Editing a nanobody against a Streptomyces thioredoxin family protein

The target was a thioredoxin family protein from Streptomyces.

Target sequence: MKYASAVIEVNSVEQFSELLDTEPRLIVMFTATWCGPCRAIKPEFDRQSMEHGTVTFASVDIDRTPELARQFRIRQVPTFFAIVDGEQHDNFSGANWQRLDDMVHYLASH

Starting nanobody, numbered sequentially along the chain: QVQLVESGGGLVQVGGSLRLSCVVSGSISDNYLIGWYRQAPGKRREMVADIFSDGLALYAGSVKGRFTISRDNAKKTSYLQMNNVKPEDTGVYYCRLIRSSRYWGQGTQVTVSS

Co-folded model of the target and the binder:
């Protein structure tokens, strides 16, 4: 069965700024369509977004919104950030489902 | 109670520079995000720049490369350095604590003249 997704696709710096303003627990995935590892972990990111309603899941395509990728100094994809109350708490790169699960549970418990 | 007070506005010629300040006072945690917004006559208030407590900054496309946001956490102050100003930069500039619409400053007027 194919899962629905609660992931918000971020298309501008202004949209991202609004999420920072409104969402107390935010996980952001920087991704690209050409990225094999991104495609591999995306279903897990989508699934987690449906299972953890207290955490806001967002994705940023580095080609569609390059200003965000540049301002966050993204050097590889996928890269994940955990943001709590507007502050960065953790980040990691690579399709690492254990680190993703740890990050999501961290956000859900805070 | 938290208060935000902007200062440094005024008249500036096209191509000139101006530095705005936002002083945060009152009882608040150290881990806040500061945003600068502006509102031109007849327009909606728009995002200009955000700065995280560690100094990472985000800029609206219209000001990128011309404006620089910074902060001094010891002084509880954020600065907006406006360089190479254009007529479209005219407006009232506000600061706010991100995640709280209750904490806006009164605004400071910036008028760009030719």
């Amino acid at each position: 069965m194919k899962y629905a997704s609660a992931v918000i696709e971020v298309n501008s710096v202004e949209q991202f700024s609004e999420l920072l303003d409104t969402e107390p627990r935010l996980i952001v995935m920087f991704t690209a369509t050409w990225c094999g590892p991104c495609r591999a972990i995306k279903p897990e990111f989508d699934r987690q977004s449906m299972e953890h309603g207290t955490v806001t899941f967002a994705s940023v395509d580095i080609d569609r919104t390059p200003e965000l990728a540049r301002q966050f100094r993204i050097r590889q994809v996928p890269t994940f950030f955990a943001i709590v109350d507007g502050e960065q708490h953790d980040n990691f790169s690579g399709a690492n489902w254990q680190r993703l699960d740890d990050m999501v549970h961290y956000l859900a418990s805070h | 109670q938290v208060q935000l007070v902007e200062s440094g506005g005024g008249l500036v010629q096209v191509g000139g520079s101006l530095r705005l300040s936002c002083v945060v006072s009152g009882s608040i945690s150290d881990n806040y995000l500061i945003g600068w917004y502006r509102q031109a006559p007849g327009k909606r208030r728009e995002m200009v720049a955000d700065i995280f407590s560690d100094g990472l900054a985000l800029y609206a496309g219209s000001v990128k490369g011309r404006f620089t946001i910074s902060r001094d956490n010891a002084k509880k102050t954020s600065y907006l350095q406006m360089n190479n100003v254009k007529p479209e930069d005219t407006g009232v500039y506000y600061c706010r604590l991100i995640r709280s619409s209750r904490y806006w400053g009164q605004g400071t007027q910036v008028t760009v003249s030719s």

All structures and binding effects were computed, not measured.

The binder carrying D50N and R99W was predicted to underperform the parent sequence, here the starting nanobody. In CDR2, N50 preserved the hydrogen bond to target S17. In CDR3, W99 lay across target D21 to P24 and hydrogen-bonded to the L20 backbone, but gave up the arginine's salt bridge with D85. Either edit could have been responsible, and neither was kept.

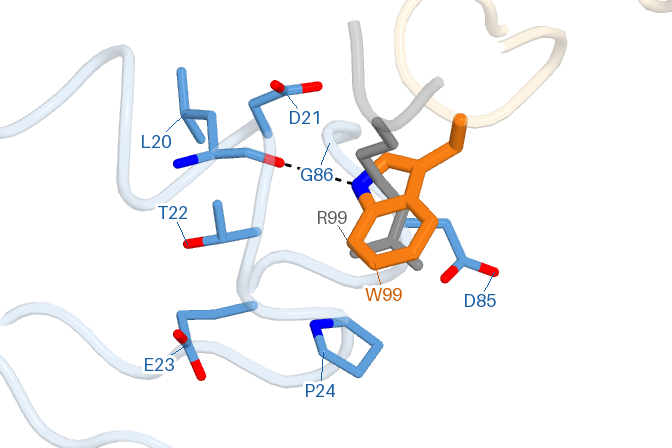
R99W beside target L20 to P24, D85 and G86, with the old side chain gray, the new one orange and target residues blue. Only one of the repeated predictions is pictured each time, with dashes for its possible hydrogen bonds; a bond that most other predictions lack is treated as absent in the text.

The D54N edit in CDR2 greatly helped predicted binding. The aspartate had no steady contact and the asparagine only grazed target Q88, so contacts explained little. Removing a negative charge near an acidic surface, which includes target E87, may have eased repulsion without adding bulk. This variant became the parent sequence.

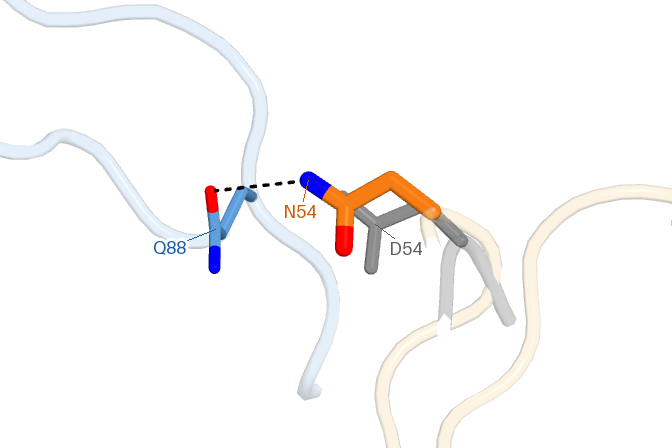
D54N beside target Q88.

The binder bearing F52Y, A57T and R99I was expected to engage the target far less tightly than the parent sequence, and it could not be placed reliably. In the parent, CDR2 residue F52 nestled among target L20, F72, E87 and Q88, while A57 skimmed Q71 and R99 rested against D85. An added hydroxyl might fit poorly in the partly hydrophobic site around F52, but no edit was tested alone.

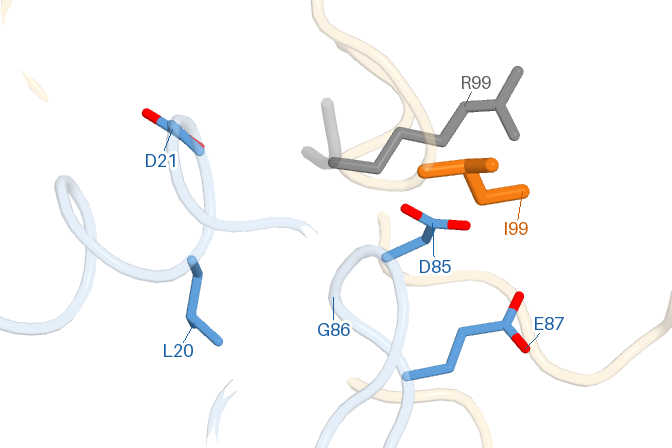
R99I with target L20, D21 and D85 to E87.

The variant with L58N, R96L and S101T lost much of its predicted affinity and had no dependable binding orientation. It replaced a CDR2 leucine that sat against target F16, Q71 and F72, and a CDR3 arginine that formed a salt bridge with target D21. Binder S101 had made no lasting contact, so the other two edits were the likelier causes.

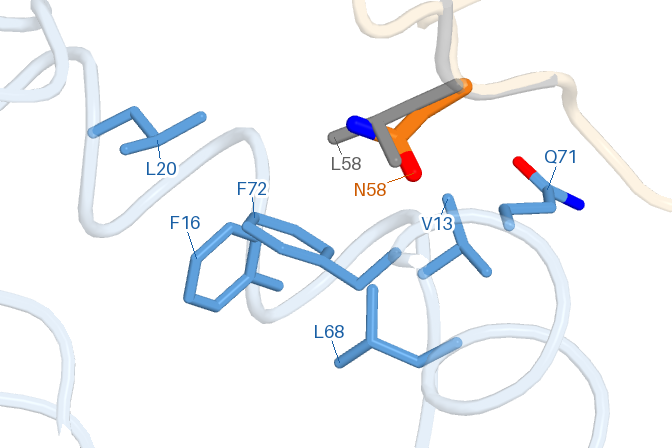
L58N, laid onto the earlier design's pose, with target V13, F16, L20, L68, Q71 and F72.

With L58T alone in place, modelled binding was far worse than for the parent sequence, and the pose was again uncertain. Threonine is shorter and more polar than leucine, and probably could not cover the rings of target F16 and F72. The same reasoning fitted the earlier asparagine, suggesting that this patch between helices needed a hydrophobic partner.

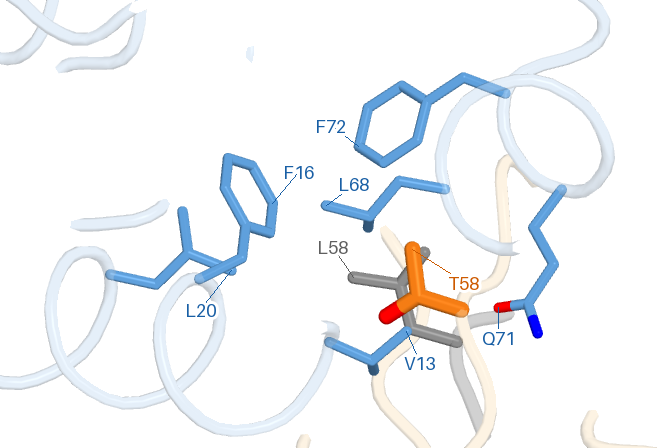
L58T with target V13, F16, L20, L68, Q71 and F72.

The binder carrying S53R and L56I, both in CDR2, fell short of the parent sequence in predicted binding. S53 had hydrogen-bonded to target E87 through both backbone and side chain, whereas arginine only brushed that residue despite its complementary charge. I56 lost the leucine's contact with target F72 and lay loosely by Q71 and Q88. Either loss could have mattered.

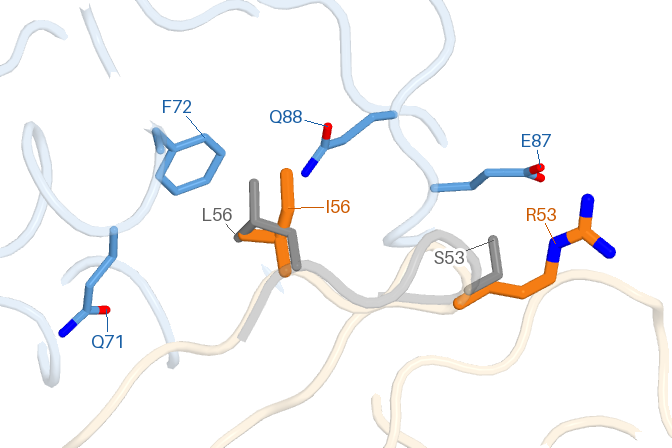
S53R and L56I with target Q71, F72, E87 and Q88.

Together, A57S, I98F and R99I badly hurt computed binding. S57 remained at the fringe of target Q71, and in CDR3, F98 met target L20 and D21 as the isoleucine had. I99 was a poor substitute for arginine beside the acidic target D85, which it scarcely reached, but these modest differences did not clearly explain so large a drop.

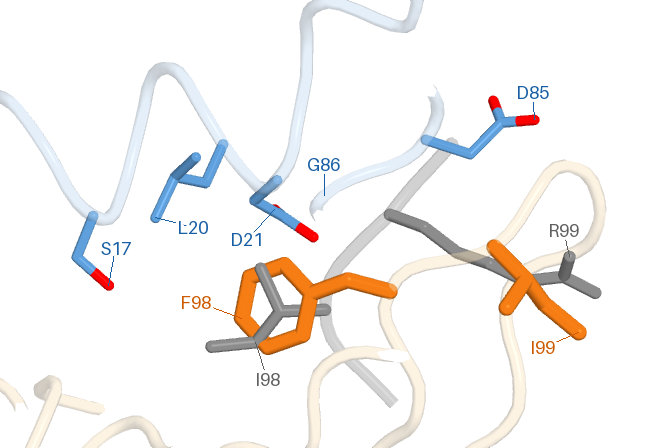
I98F and R99I with target S17, L20, D21, D85 and G86.

The binder bearing N31D and I98S was predicted to engage the target about as tightly as the parent sequence. CDR1 position 31 stayed against target E87 despite its new negative charge. S98 traded contact with target L20 and D21 for a hydrogen bond to the D85 backbone, while binder L33 left target G86. Gains and losses may have balanced, and the parent sequence was retained.

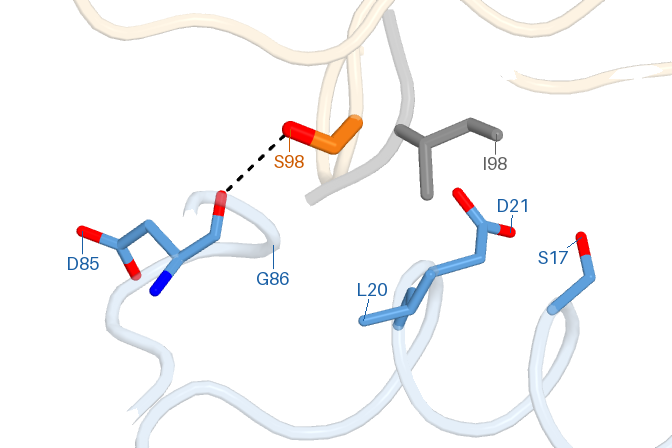
I98S with target S17, L20, D21, D85 and G86.

The I98A variant roughly kept the predicted affinity of the parent sequence. Alanine made only glancing contact with target L20, D21 and G86, and a salt bridge between framework K64 and target E67 disappeared. The full bulk of isoleucine therefore seemed dispensable, although trimming it brought no advantage and the edit was not kept.

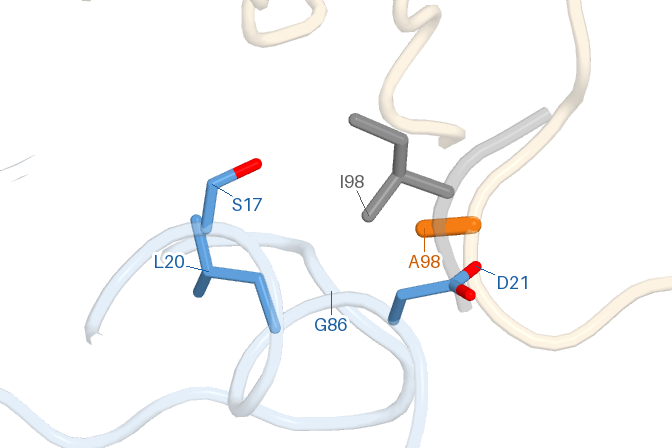
I98A with target S17, L20, D21 and G86.

With I98G and S100R in CDR3, the target was engaged worse in the model than by the parent sequence. G98 hardly reached target D21, and R100, like the serine before it, found no stable partner. Binder N31 and L33 also lost their contacts with target E87 and G86, respectively. Glycine may have left the loop too flexible or too poorly supported.

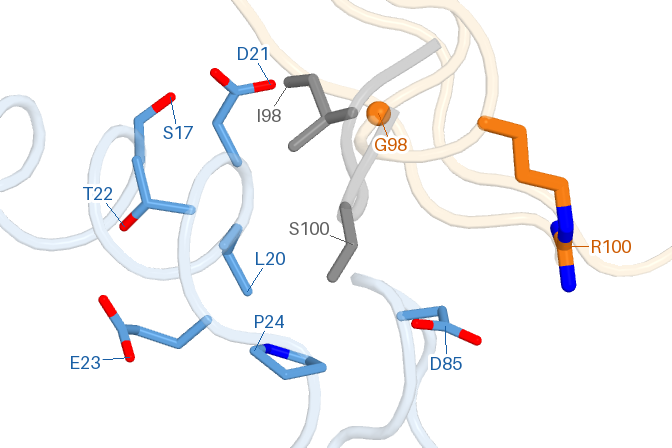
I98G and S100R with target S17, L20 to P24 and D85.

The binder carrying L56V and A57L greatly underperformed the parent sequence in predicted binding. V56 still met target F72, and L57 stayed as marginal to target Q71 as the alanine had been. The contacts did not account for the loss, though a changed CDR2 shape was one possibility.

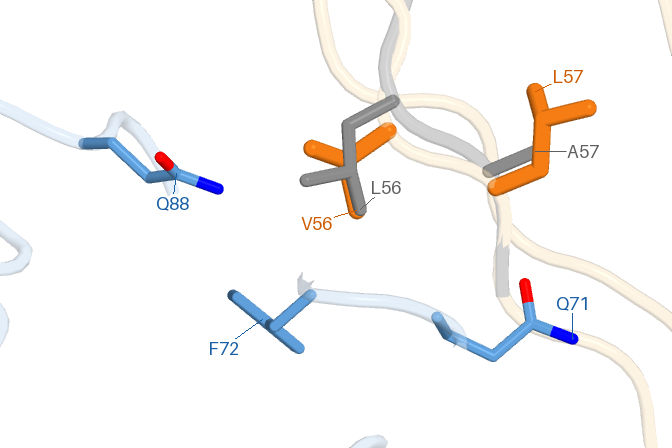
L56V and A57L with target Q71, F72 and Q88.

The D50Q and A57P edits severely hurt modelled binding. Q50 kept the hydrogen bond to target S17 and pressed more closely against it, while P57 remained peripheral to target Q71. In the framework, A60 left target E14 and K64 met Q71. The longer glutamine or the rigid proline may have shifted how the binder sat.

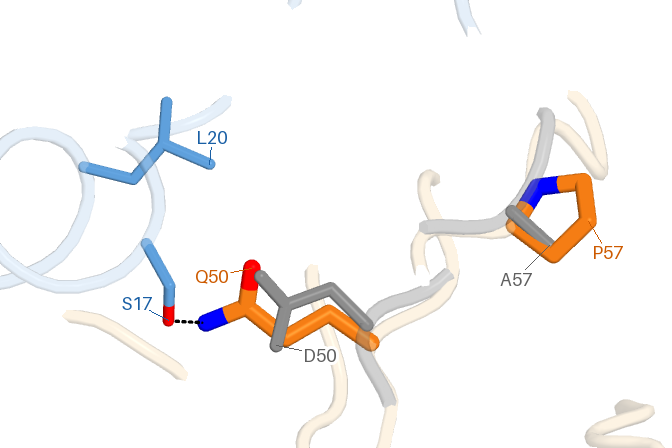
D50Q and A57P with target S17 and L20.

The binder bearing I98V and S100R was expected to engage the target more tightly than the parent sequence. V98 held contact with target D21, though not L20, and R100 came just within reach of the acidic D85. Because S100R had fared worse alongside I98G, valine was evidently the better companion, perhaps because it steadied the loop. Both edits entered the parent sequence.

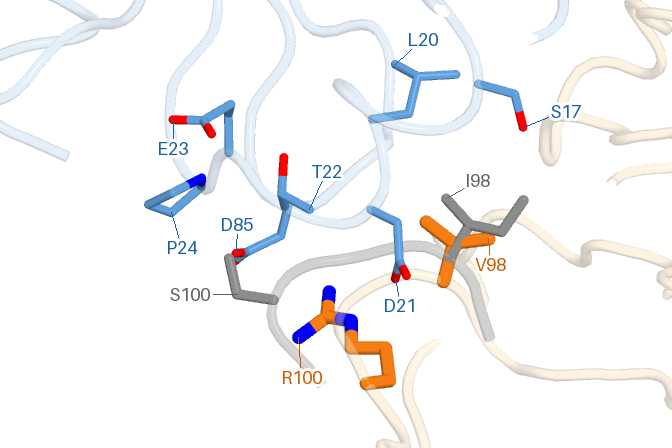
I98V and S100R with target S17, L20 to P24 and D85.

The variant with L33Y and R99G suffered a large loss of predicted affinity. In CDR1, Y33 occupied the leucine's place against target L20 and G86, while binder F52 lost contact with target Q88. R99 had spread over target L20, D21, E23 and P24 and formed a salt bridge with D85, whereas glycine offered only a backbone hydrogen bond to D21.

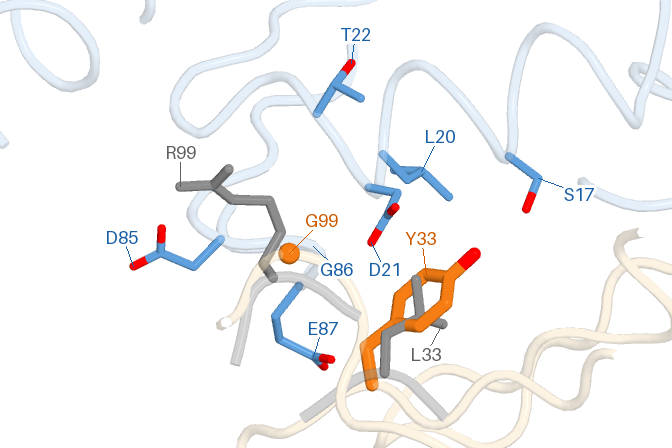
L33Y and R99G with target S17, L20 to T22 and D85 to E87.

With S29N, D30N and R99G in place, computed binding was better than for the parent sequence. Neither CDR1 position touched the target steadily before or after, although D30N removed another negative charge. G99 again bonded to target D21 through its backbone, and binder R100 now settled against target D85, perhaps standing in for the lost arginine. R99G was thus acceptable here, which cast suspicion on the bulky L33Y in the preceding variant. All three edits were carried forward, their separate effects unknown.

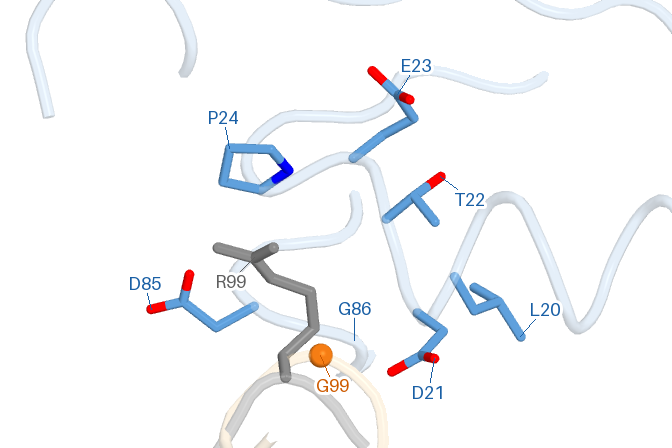
R99G with target L20 to P24, D85 and G86.

The binder carrying R102T in CDR3 fell far below the parent sequence in predicted binding. The arginine had only skirted target D21 and T22, and threonine still skirted D21. Elsewhere, binder L33 lost target L20, F52 lost E87, and S53 lost its backbone hydrogen bond to E87, while binder N31, Y37 and M47 gained contacts. The arginine may have helped orient the binder through its charge or by supporting the loop.

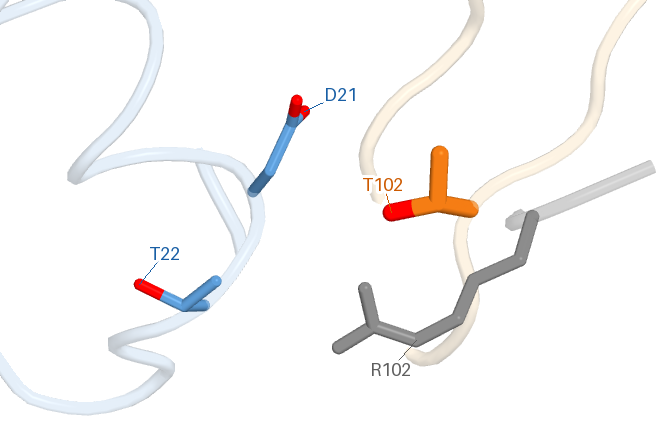
R102T with target D21 and T22.

The N54Y edit greatly hurt predicted binding. Tyrosine lay against target Q88 and hydrogen-bonded to it, where asparagine had merely grazed it, but binder F52 lost its own contact with Q88. The large ring may have crowded its neighbor, so a new hydrogen bond did not guarantee a better interface.

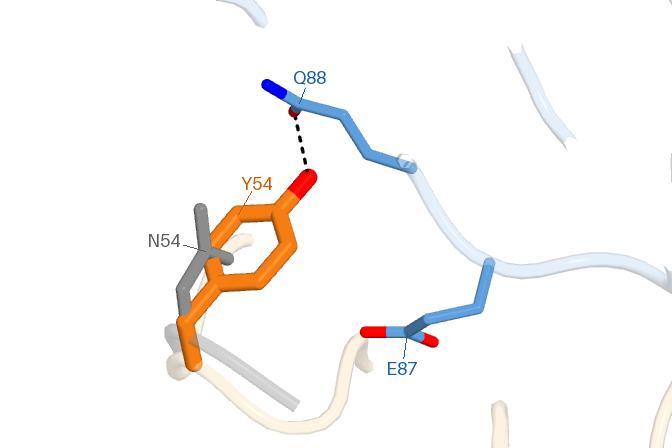
N54Y with target E87 and Q88.

The binder bearing N54M and G99I was modelled as engaging the target far less tightly than the parent sequence. M54 made only light contact with target E87 and Q88, and binder F52 again lost Q88, as it had with tyrosine. I99 gave up the backbone hydrogen bond to target D21 for a faint contact with D85, and binder V98 lost contact with target L20. New contacts from binder Y37, F52 and R96 apparently did not compensate.

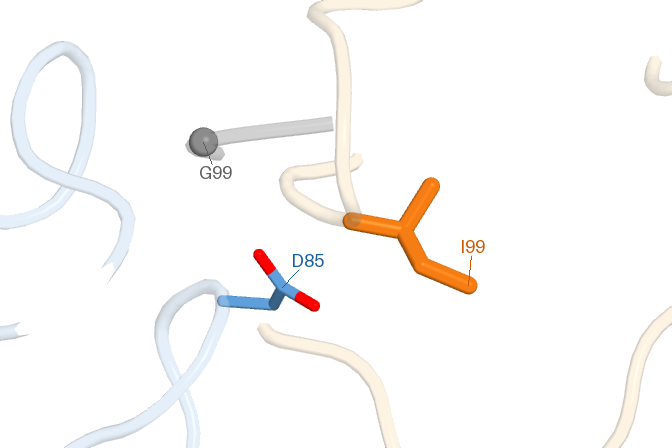
G99I with target D85, the old binder laid onto the new pose.

The best design combined S29N, D30N, D54N, I98V, R99G and S100R. It had a confidently modelled interface and was predicted to bind far better than the starting nanobody.

Final sequence: QVQLVESGGGLVQVGGSLRLSCVVSGSINNNYLIGWYRQAPGKRREMVADIFSNGLALYAGSVKGRFTISRDNAKKTSYLQMNNVKPEDTGVYYCRLVGRSRYWGQGTQVTVSS

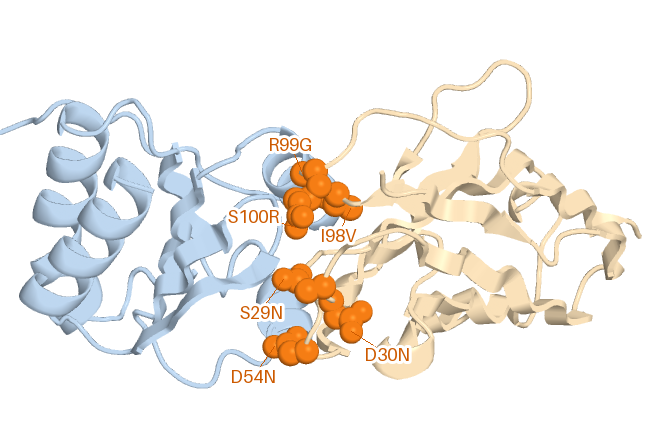
The final complex, with the target pale blue, the binder pale orange and side chains that differ from the start as orange spheres.

The predictions favored a binder that covers the target's hydrophobic F16, L20 and F72 with nonpolar side chains: leucines at 33, 56 and 58 and phenylalanine at 52. L58 had the most direct support. Around that core, they favored keeping the hydrogen bonds from binder D50 to target S17, S53 to E87 and the Y59 backbone to Q71. At position 54, small, neutral asparagine did better than aspartate or tyrosine.

Along the target's acidic D21 and D85, the predictions favored an arginine-rich CDR3, with R96 forming a salt bridge to D21, R100 beside D85 and R102 retained despite its slight contact. Valine suited position 98, and glycine was acceptable at 99 alongside R100. The clearest things to avoid were a short polar residue at 58, a bulky ring at 54 and threonine in place of R102. Tyrosine at 33 or 52, isoleucine at 99 and replacements for A57 were also suspect, although they were only tried together with other edits.